The starting design is a 69-residue minibinder of three helices, which lays the first two against its target, a BLUF domain-containing protein from Caulobacteraceae.

Target sequence: MPLHRALYVSDAVGDAATSLLILAEILGESERNNRRDGLTGVLMRHDGRFLQAIEGHRADVDRLLDRLRADPRHENLRLLSDQDVPARLFPAWPMTLAQMTPEAARILNGAALDELSPHRAEALLTTAAQALPIPA

Starting design: MSEYEKELMELARRIKKAGKNPDKIHELRALIQVFMFGKDELEAKEGKAAVEAQFKELTEIVDEAIAAQ

Predicted complex (target, then binder):
Amino acid sequence: MPLHRALYVSDAVGDAATSLLILAEILGESERNNRRDGLTGVLMRHDGRFLQAIEGHRADVDRLLDRLRADPRHENLRLLSDQDVPARLFPAWPMTLAQMTPEAARILNGAALDELSPHRAEALLTTAAQALPIPA
Amino acid sequence: MSEYEKELMELARRIKKAGKNPDKIHELRALIQVFMFGKDELEAKEGKAAVEAQFKELTEIVDEAIAAQ
Repeated sequence: MPLHRALYVSDAVGDAATSLLILAEILGESERNNRRDGLTGVLMRHDGRFLQAIEGHRADVDRLLDRLRADPRHENLRLLSDQDVPARLFPAWPMTLAQMTPEAARILNGAALDELSPHRAEALLTTAAQALPIPA
Repeated sequence: MSEYEKELMELARRIKKAGKNPDKIHELRALIQVFMFGKDELEAKEGKAAVEAQFKELTEIVDEAIAAQ
């Protein structure tokens, strides 16, 4: 089965734009569900928006997108890209968080997340994805 | 008390009350990691050693619960 990658941006609703508890709940739910469904990905929250990459088999990616469109913590989900791919960019993580480091900010270069081309969004997430800081 | 501190106190409360539910425990580990990205202001206020001890305690509770699965 070929692999698929979707990139989307959405607008965070209410406290989802700023609360670390809500962000962490989203991360934990996504990690659990993606592990179950063979999905991998990276999530960034920046300036009241979410940017996410989702990778896996097409049917599983599509089902996750349907659930995400119904999630009340964000709205206005819009795809930057939605395509078959030869390999995962983020195979190590069912879901991890990307942080806006100085290097990531240079890639963004003052643009809004939803203004990025698919290639720049992938570069941003690849650069910004981080190993979690808590030791094993 | 800042919003970060209020939310960290709530995280600590959830971790200390957590049972041996594997799904919930893995979510709690992810929560710790998210909060550690924001610890610099807390360290400036309370000292690096105190903050490191706080996160170490929370991590140990979660890791022990996971290992007991």

On binder helix 1, Y4, E7, E10 and R14 gather around target S19, L20 and L21, and R14 also forms a salt bridge with target E25. From helix 2, L31, V34 and F35 cover the nonpolar patch of target L20, L21 and A24, while F37 reaches target L97, Q99 and Q130. All structures and binding outcomes here are computed, and none has been measured. Each trial alters the best design so far, called the template.

Trial 1 makes the change D23P, and the variant's predicted binding underperforms the template's. Binder D23 lies in the loop before helix 2, against target R32. With proline there, the binder cannot be placed reliably. Losing a negative charge near the arginine could be responsible, as could a more restricted loop backbone.

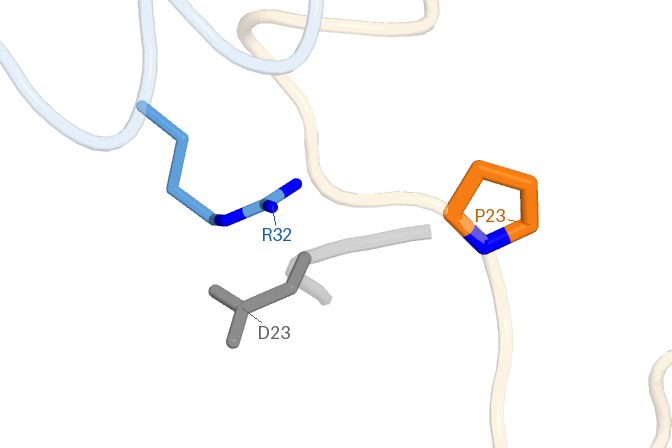
D23P laid onto the template's pose near target R32, with the old side chain gray, the new one orange and the target blue. These views use one predicted model apiece and draw its polar contacts as dashes; the text follows the consensus of the predictions, so the two can differ.

Trial 2, E7D, is expected to leave the binder less able to bind. Binder E7 hydrogen-bonds to target S19 and to the backbone of target L20. Aspartate keeps the charge but is one methylene shorter, and the variant has no dependable pose, which suggests that reach matters here.

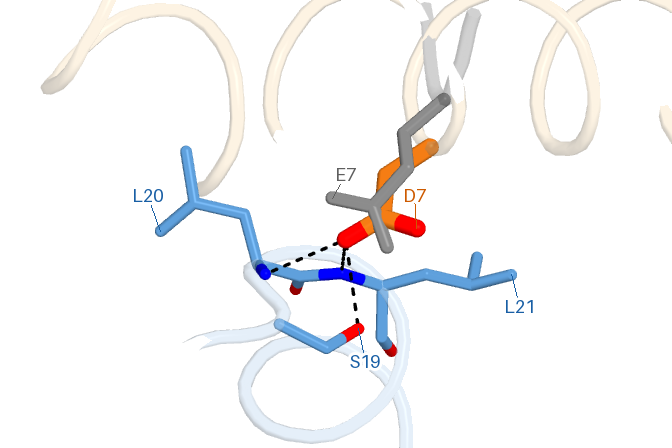
E7D beside target S19, L20 and L21.

Trial 3 tests I15A, and the predicted consequence is roughly preserved binding. Neither residue keeps a steady hold on the target from this helix 1 position, yet the pose shifts. Binder Y4 leaves target L20 and binder E7 leaves target S19, while binder V34 gains target L23 and binder L42 and Q54 reach target L20. These exchanges appear to cancel, and the template keeps I15.

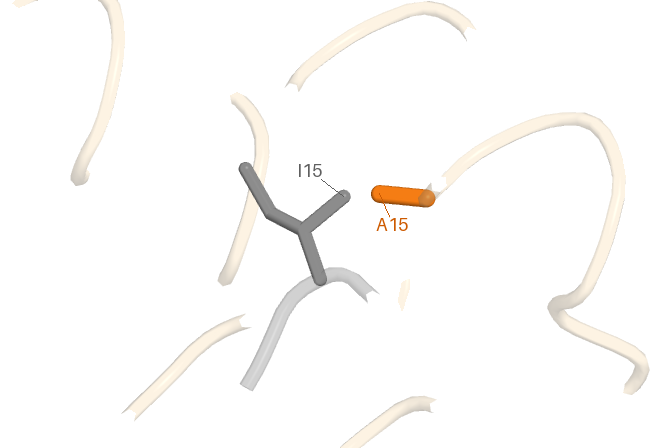
I15A, with no target residue close enough to be drawn.

Trial 4, E10L, is dropped, since it is modelled to bind worse. Binder E10 rests against target L21, so leucine might seem a natural partner, but no convincing pose emerges. The old contact does not explain this result.

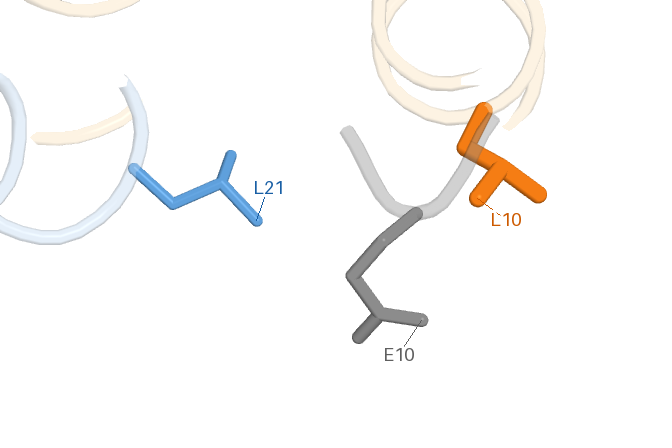
E10L beside target L21.

Trial 5 combines E7M, E27D, A30Y and L31A, for which the prediction is impaired binding. Methionine cannot make the side-chain hydrogen bonds of binder E7, aspartate shortens the partner of target R32, and alanine trims the side chain that covered target A24. Tyrosine adds bulk where there was no steady contact. The pose is uncertain, and no one change can be blamed.

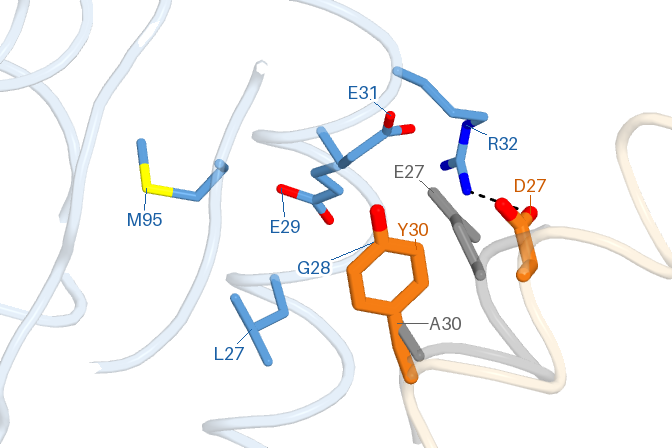
A30Y and E27D near target L27, G28, E31, R32 and M95.

Trial 6 brings together E27F, F35E, F37Y and D63G, and its computed binding falls short of the template's. The changes remove the acid paired with target R32, put a charge where binder F35 met target L20 and L21, add a hydroxyl near target L97 and place glycine in helix 3. Charge on the leucine patch is a plausible cost, but there is no reliable pose to inspect.

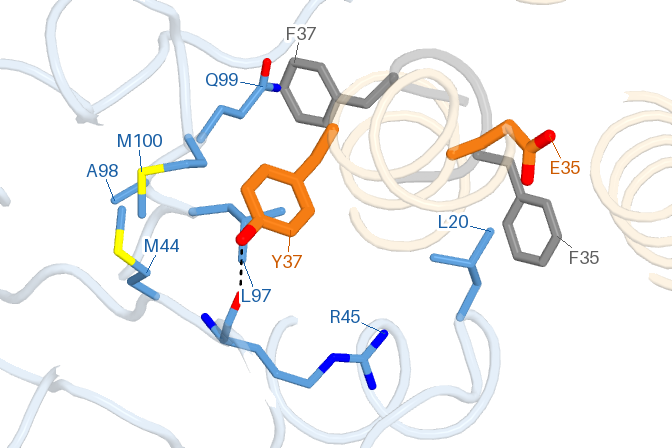
F37Y and F35E near target L20, R45, L97 and Q99.

Trial 7, F37M, is predicted to leave the binder far better able to bind. On helix 2, the phenylalanine lay against target L97, Q99 and Q130; methionine keeps L97 and Q99 and exchanges Q130 for L23. The pose shifts, bringing binder E7, L8 and L11 against target L20, while the salt bridge to target E25 and some packing on target A24 and G28 are lost. A flexible nonpolar chain may let this binder settle more closely onto the leucines. The variant becomes the template.

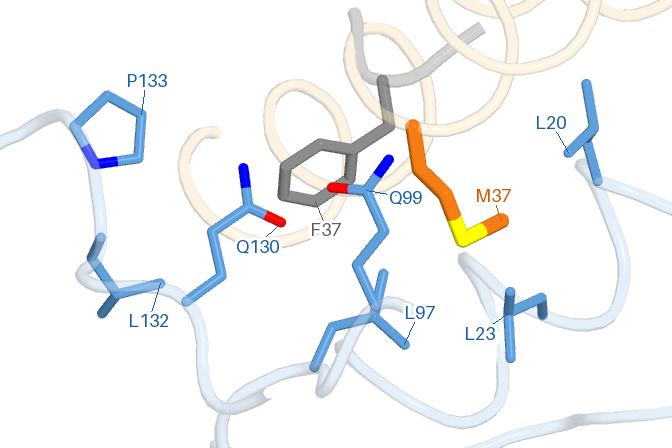
F37M among target L20, L23, L97, Q99 and Q130.

Trial 8 makes L8K, E10L, H26N and M37F, with greatly weakened binding as the predicted consequence. Lysine puts a charge where binder L8 met target L20, and asparagine replaces the histidine lying against target R32. The set also repeats the unfavorable E10L and undoes the previous gain. No trustworthy pose remains, and several causes are possible.

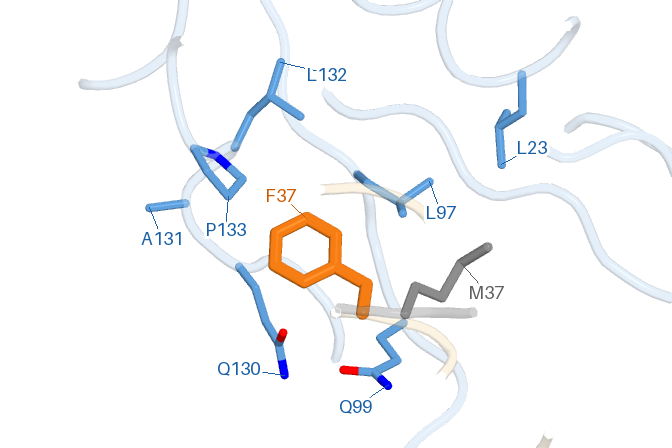
M37F near target L23, L97, Q99 and Q130.

Trial 9, I32L, is set aside because it is computed to bind far worse. Binder I32, on helix 2, touches target P133 and I134 near the end of that chain. Leucine differs only in its branching, yet the binder loses its well-defined placement. In this template, shape seems to matter beyond hydrophobicity alone.

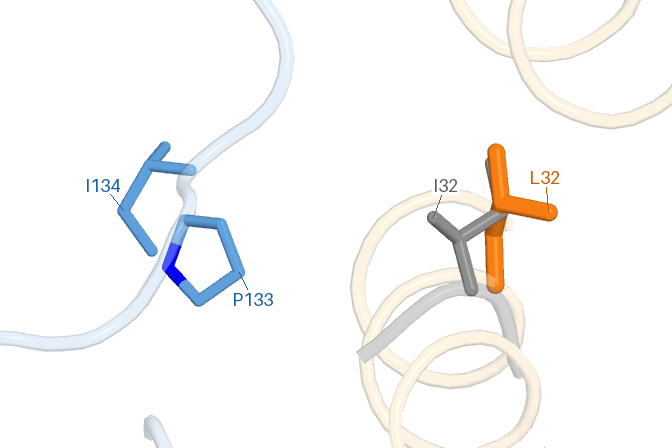
I32L beside target P133 and I134.

Trial 10 combines K17E, I32F, D40F and Q54K, and the prediction is improved binding. Binder F32 rests on target L132, where isoleucine met P133 and I134. Binder F40 gives up the aspartate's hydrogen bond to target Q99 and only grazes the stretch from Q99 to P102. Binder positions 17 and 54 have no steady contact before or after. Elsewhere, binder H26 leaves target R32 and hydrogen-bonds to target R35. The credit cannot be divided, and all four changes pass into the new template.

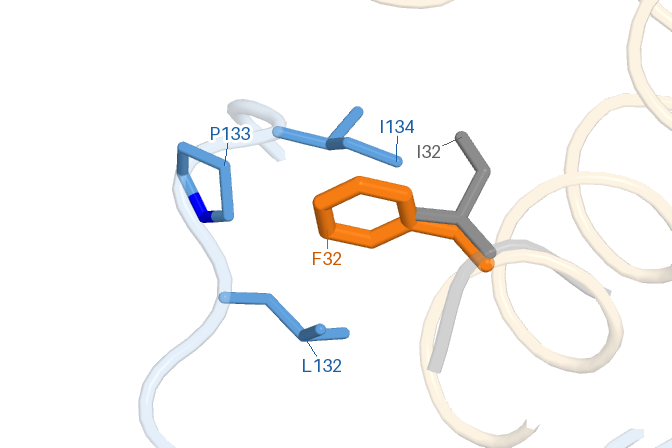
I32F beside target L132, P133 and I134.

In trial 11, the F40Y variant's predicted binding parallels the template's. Tyrosine settles against target Q99, which phenylalanine only brushed. The closer contact brings no evident advantage, so the binder keeps F40.

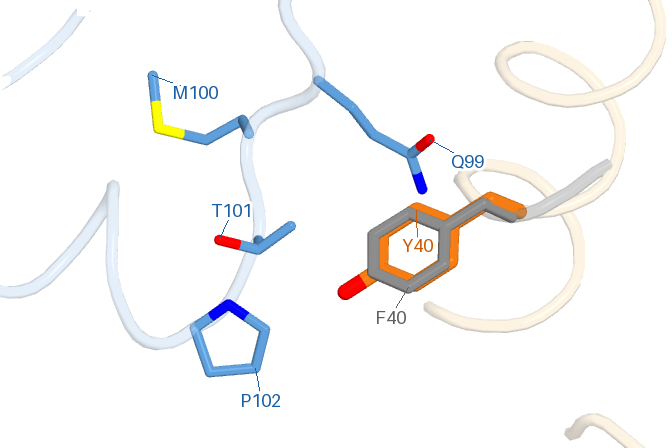
F40Y near target Q99, M100, T101 and P102.

Trial 12, with E7D, E10Y, L11F and R14K, is expected to leave the binder far less able to bind. Along helix 1, D7 still touches target L20 but lacks the hydrogen bonds to target S19 and the L20 backbone. Both new rings find the leucine patch, while binder K14 makes no lasting contact and binder L8 loses target L20. The missing hydrogen bonds fit trial 2, though the other changes may contribute.

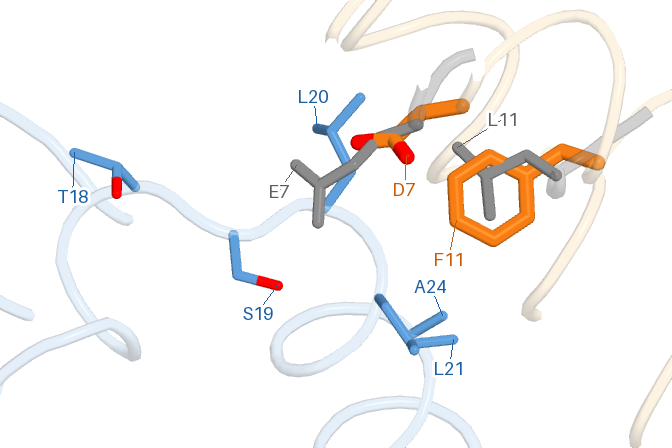
E7D and L11F near target S19, L20, L21 and A24.

Trial 13 tests L8F, H26N, Q33T and M37Q, and the modelled consequence is much weaker binding. Binder F8 only skims target L20, and binder N26 lacks the histidine's hydrogen bonds to target E31 and R35. Binder T33 loses target L27 and T96, although its backbone bonds to target Q99. Binder Q37 keeps target L97 but loses L23. Polar and nonpolar contacts thin out together, so the cost may be shared.

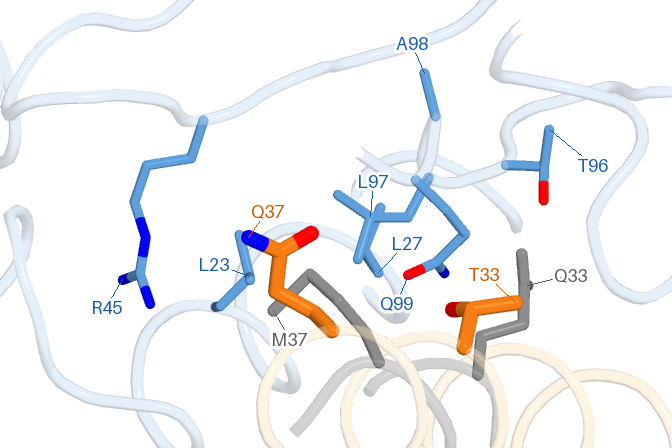
Q33T and M37Q near target L23, L27, T96, L97 and Q99.

Trial 14, comprising R14Y, Q33D, V34M and F40P, is dropped as a far worse predicted binder. Binder R14 and F40 had only glancing contacts, but proline may disrupt helix 2. Aspartate brings charge toward target L27 and L97, and methionine lengthens a side chain already fitted against target L20, L23 and A24. Without a credible pose, these remain possibilities.

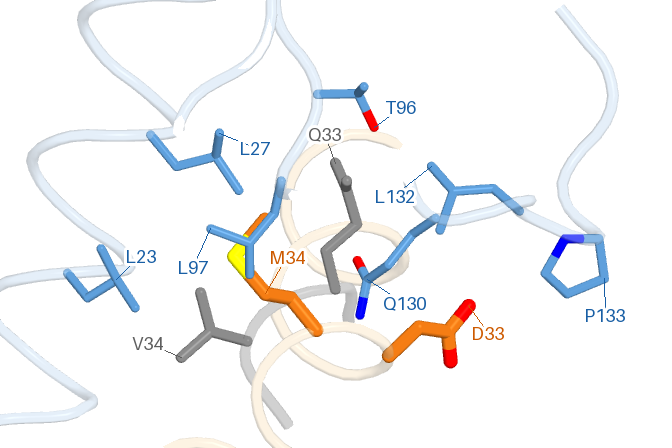
V34M and Q33D laid onto the template's pose near target L23, L27, T96 and L97.

For trial 15, L11K, the prediction is severely impaired binding. Binder L11 lies on helix 1 against target L20 and L21, and the lysine variant finds no settled pose. Burying a charge against two leucines, which offer it no polar partner, is the likely penalty.

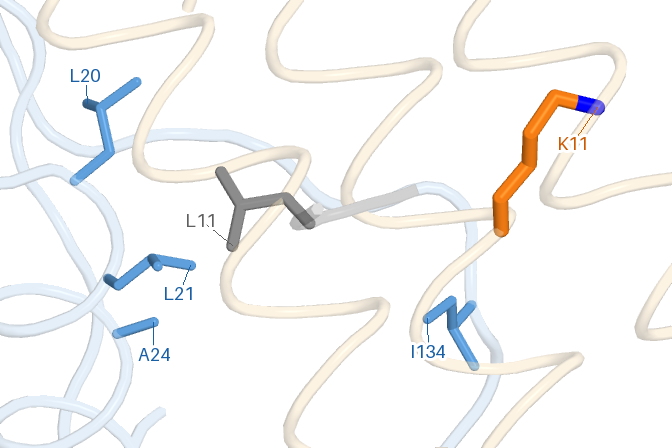
L11K laid onto the template's pose near target L20, L21, A24 and I134.

Trial 16 makes Y4F, E10D, R29M and A30P, and its predicted binding falls far below the template's. Binder F4 and D10 retain target L20 and L21, respectively. Binder M29 lies against target L132 and P133 but cannot reproduce the arginine's hydrogen bonds to the backbone of target P135 and A136. Binder P30 touches target L27 and G28, yet lacks the amide hydrogen that a helix normally uses. The helix 2 changes are the likelier causes, though neither is tested alone.

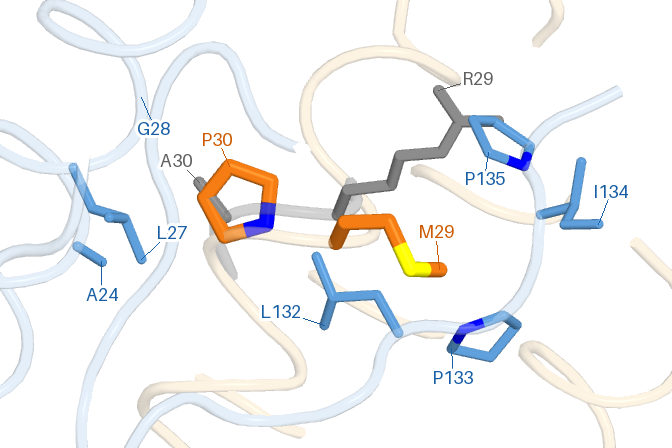
R29M and A30P near target L27, G28, L132, P133 and P135.

Trial 17, with E7Q, E17K, F32L and M37F, is expected to leave the binder about as able to bind as before. Binder Q7 preserves the hydrogen bonds to target S19 and the L20 backbone and also bonds to the L21 backbone, while binder K17 stays off the interface. Binder L32 meets target P133 and I134, and binder F37 covers target L20, L23 and L97. Both L32 and F37 fared poorly in earlier comparisons, so their effects appear to depend on the surrounding sequence. The template is unchanged.

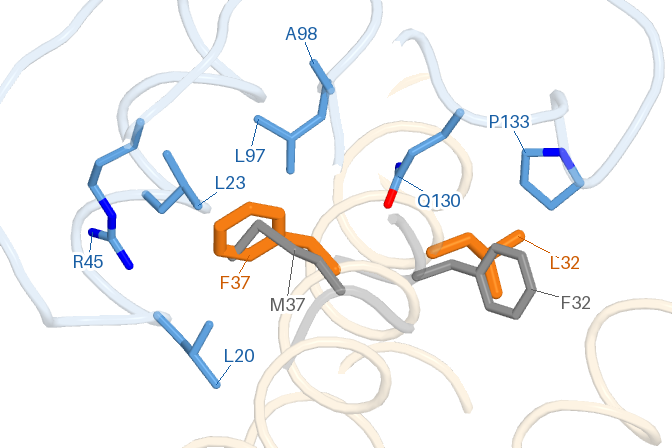
M37F and F32L near target L20, L23, L97, Q130 and P133.

Trial 18 tests Q33W, and the computed consequence is weakened binding. In the middle of helix 2, tryptophan spreads over target L27, T96, L97 and L132, but the glutamine's hydrogen bond to target T96 disappears. Broader contact apparently fails to repay the lost bond or the difficulty of fitting a large ring.

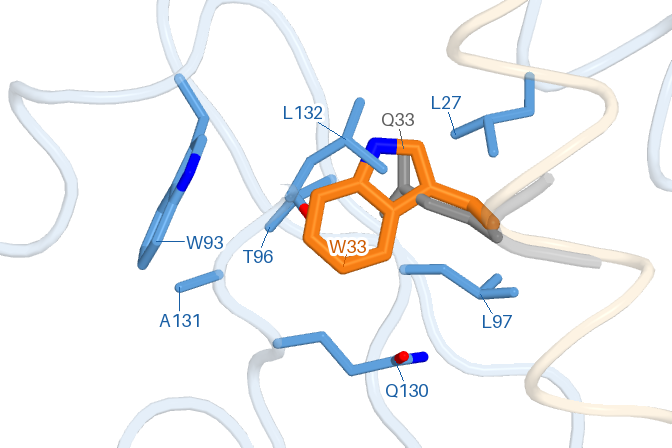
Q33W among target L27, T96, L97 and L132.

Trial 19, with M37F, E41G, E64K and I66E, is discarded because it is predicted to bind far worse. Binder F37 again covers target L20, L23 and L97, binder E66 reaches target P133, and binder Q33 shifts its packing from target L97 to T96. Binder positions 41 and 64 have no steady contact. These contacts do not explain so large a loss; glycine in helix 2 or a charge replacing isoleucine in helix 3 may unsettle the binder's own fold.

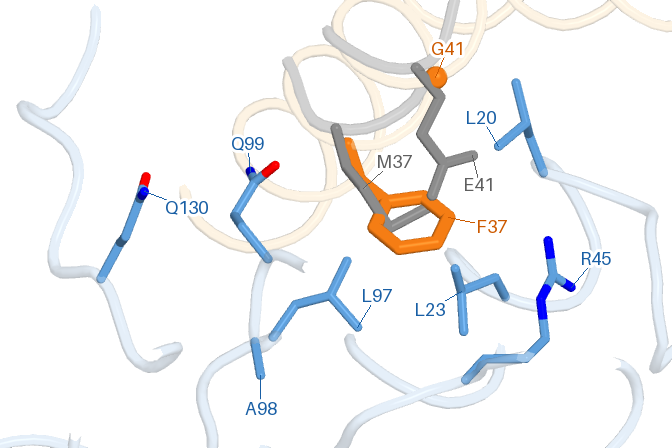
M37F and E41G near target L20, L23, L97 and Q99.

The best design overall is the template from trial 10, which carries K17E, I32F, F37M, D40F and Q54K. Its interface is modelled with confidence, and it is predicted to bind far better than the starting design.

Final design: MSEYEKELMELARRIKEAGKNPDKIHELRALFQVFMMGKFELEAKEGKAAVEAKFKELTEIVDEAIAAQ

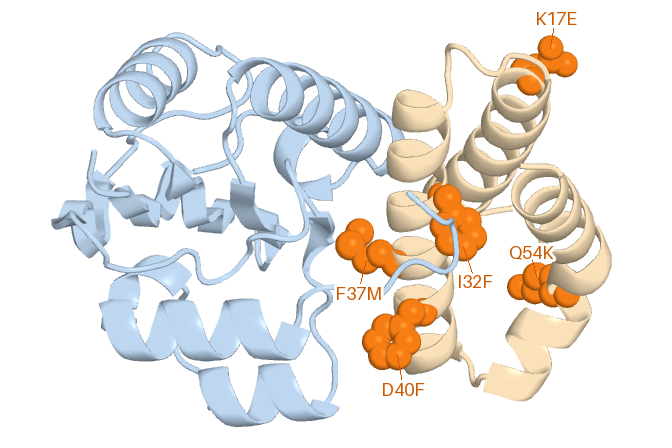
The whole final complex, with the target pale blue, the binder pale orange and the side chains that differ from the start as orange spheres.

Against this target, the predictions favor nonpolar cover for target L20, L21, L23, A24 and L97. Binder Y4, L8, L11, V34 and M37 supply it, with E10 alongside. Methionine at binder position 37 has the clearest support from a single change, although phenylalanine is tolerated in one combination. Binder position 32 presents a hydrophobic side chain to the target's tail, and its preferred shape seems to depend on context. At binder position 40, phenylalanine and tyrosine serve about equally.

Around this patch, the predictions favor polar side chains long enough to make hydrogen bonds: glutamate, or perhaps glutamine, at binder position 7 for target S19 and the L20 backbone, and glutamine at binder position 33 near target T96. Binder H26 bonds to target E31 and R35, and binder R29 to the backbone of the target's tail, though neither is tested alone. The changes to avoid are a charge at binder position 11, a shorter acid at 7, leucine at 10, tryptophan at 33 and proline at 23. On the weaker evidence of combined changes, proline and glycine are also best kept out of the binder's helices.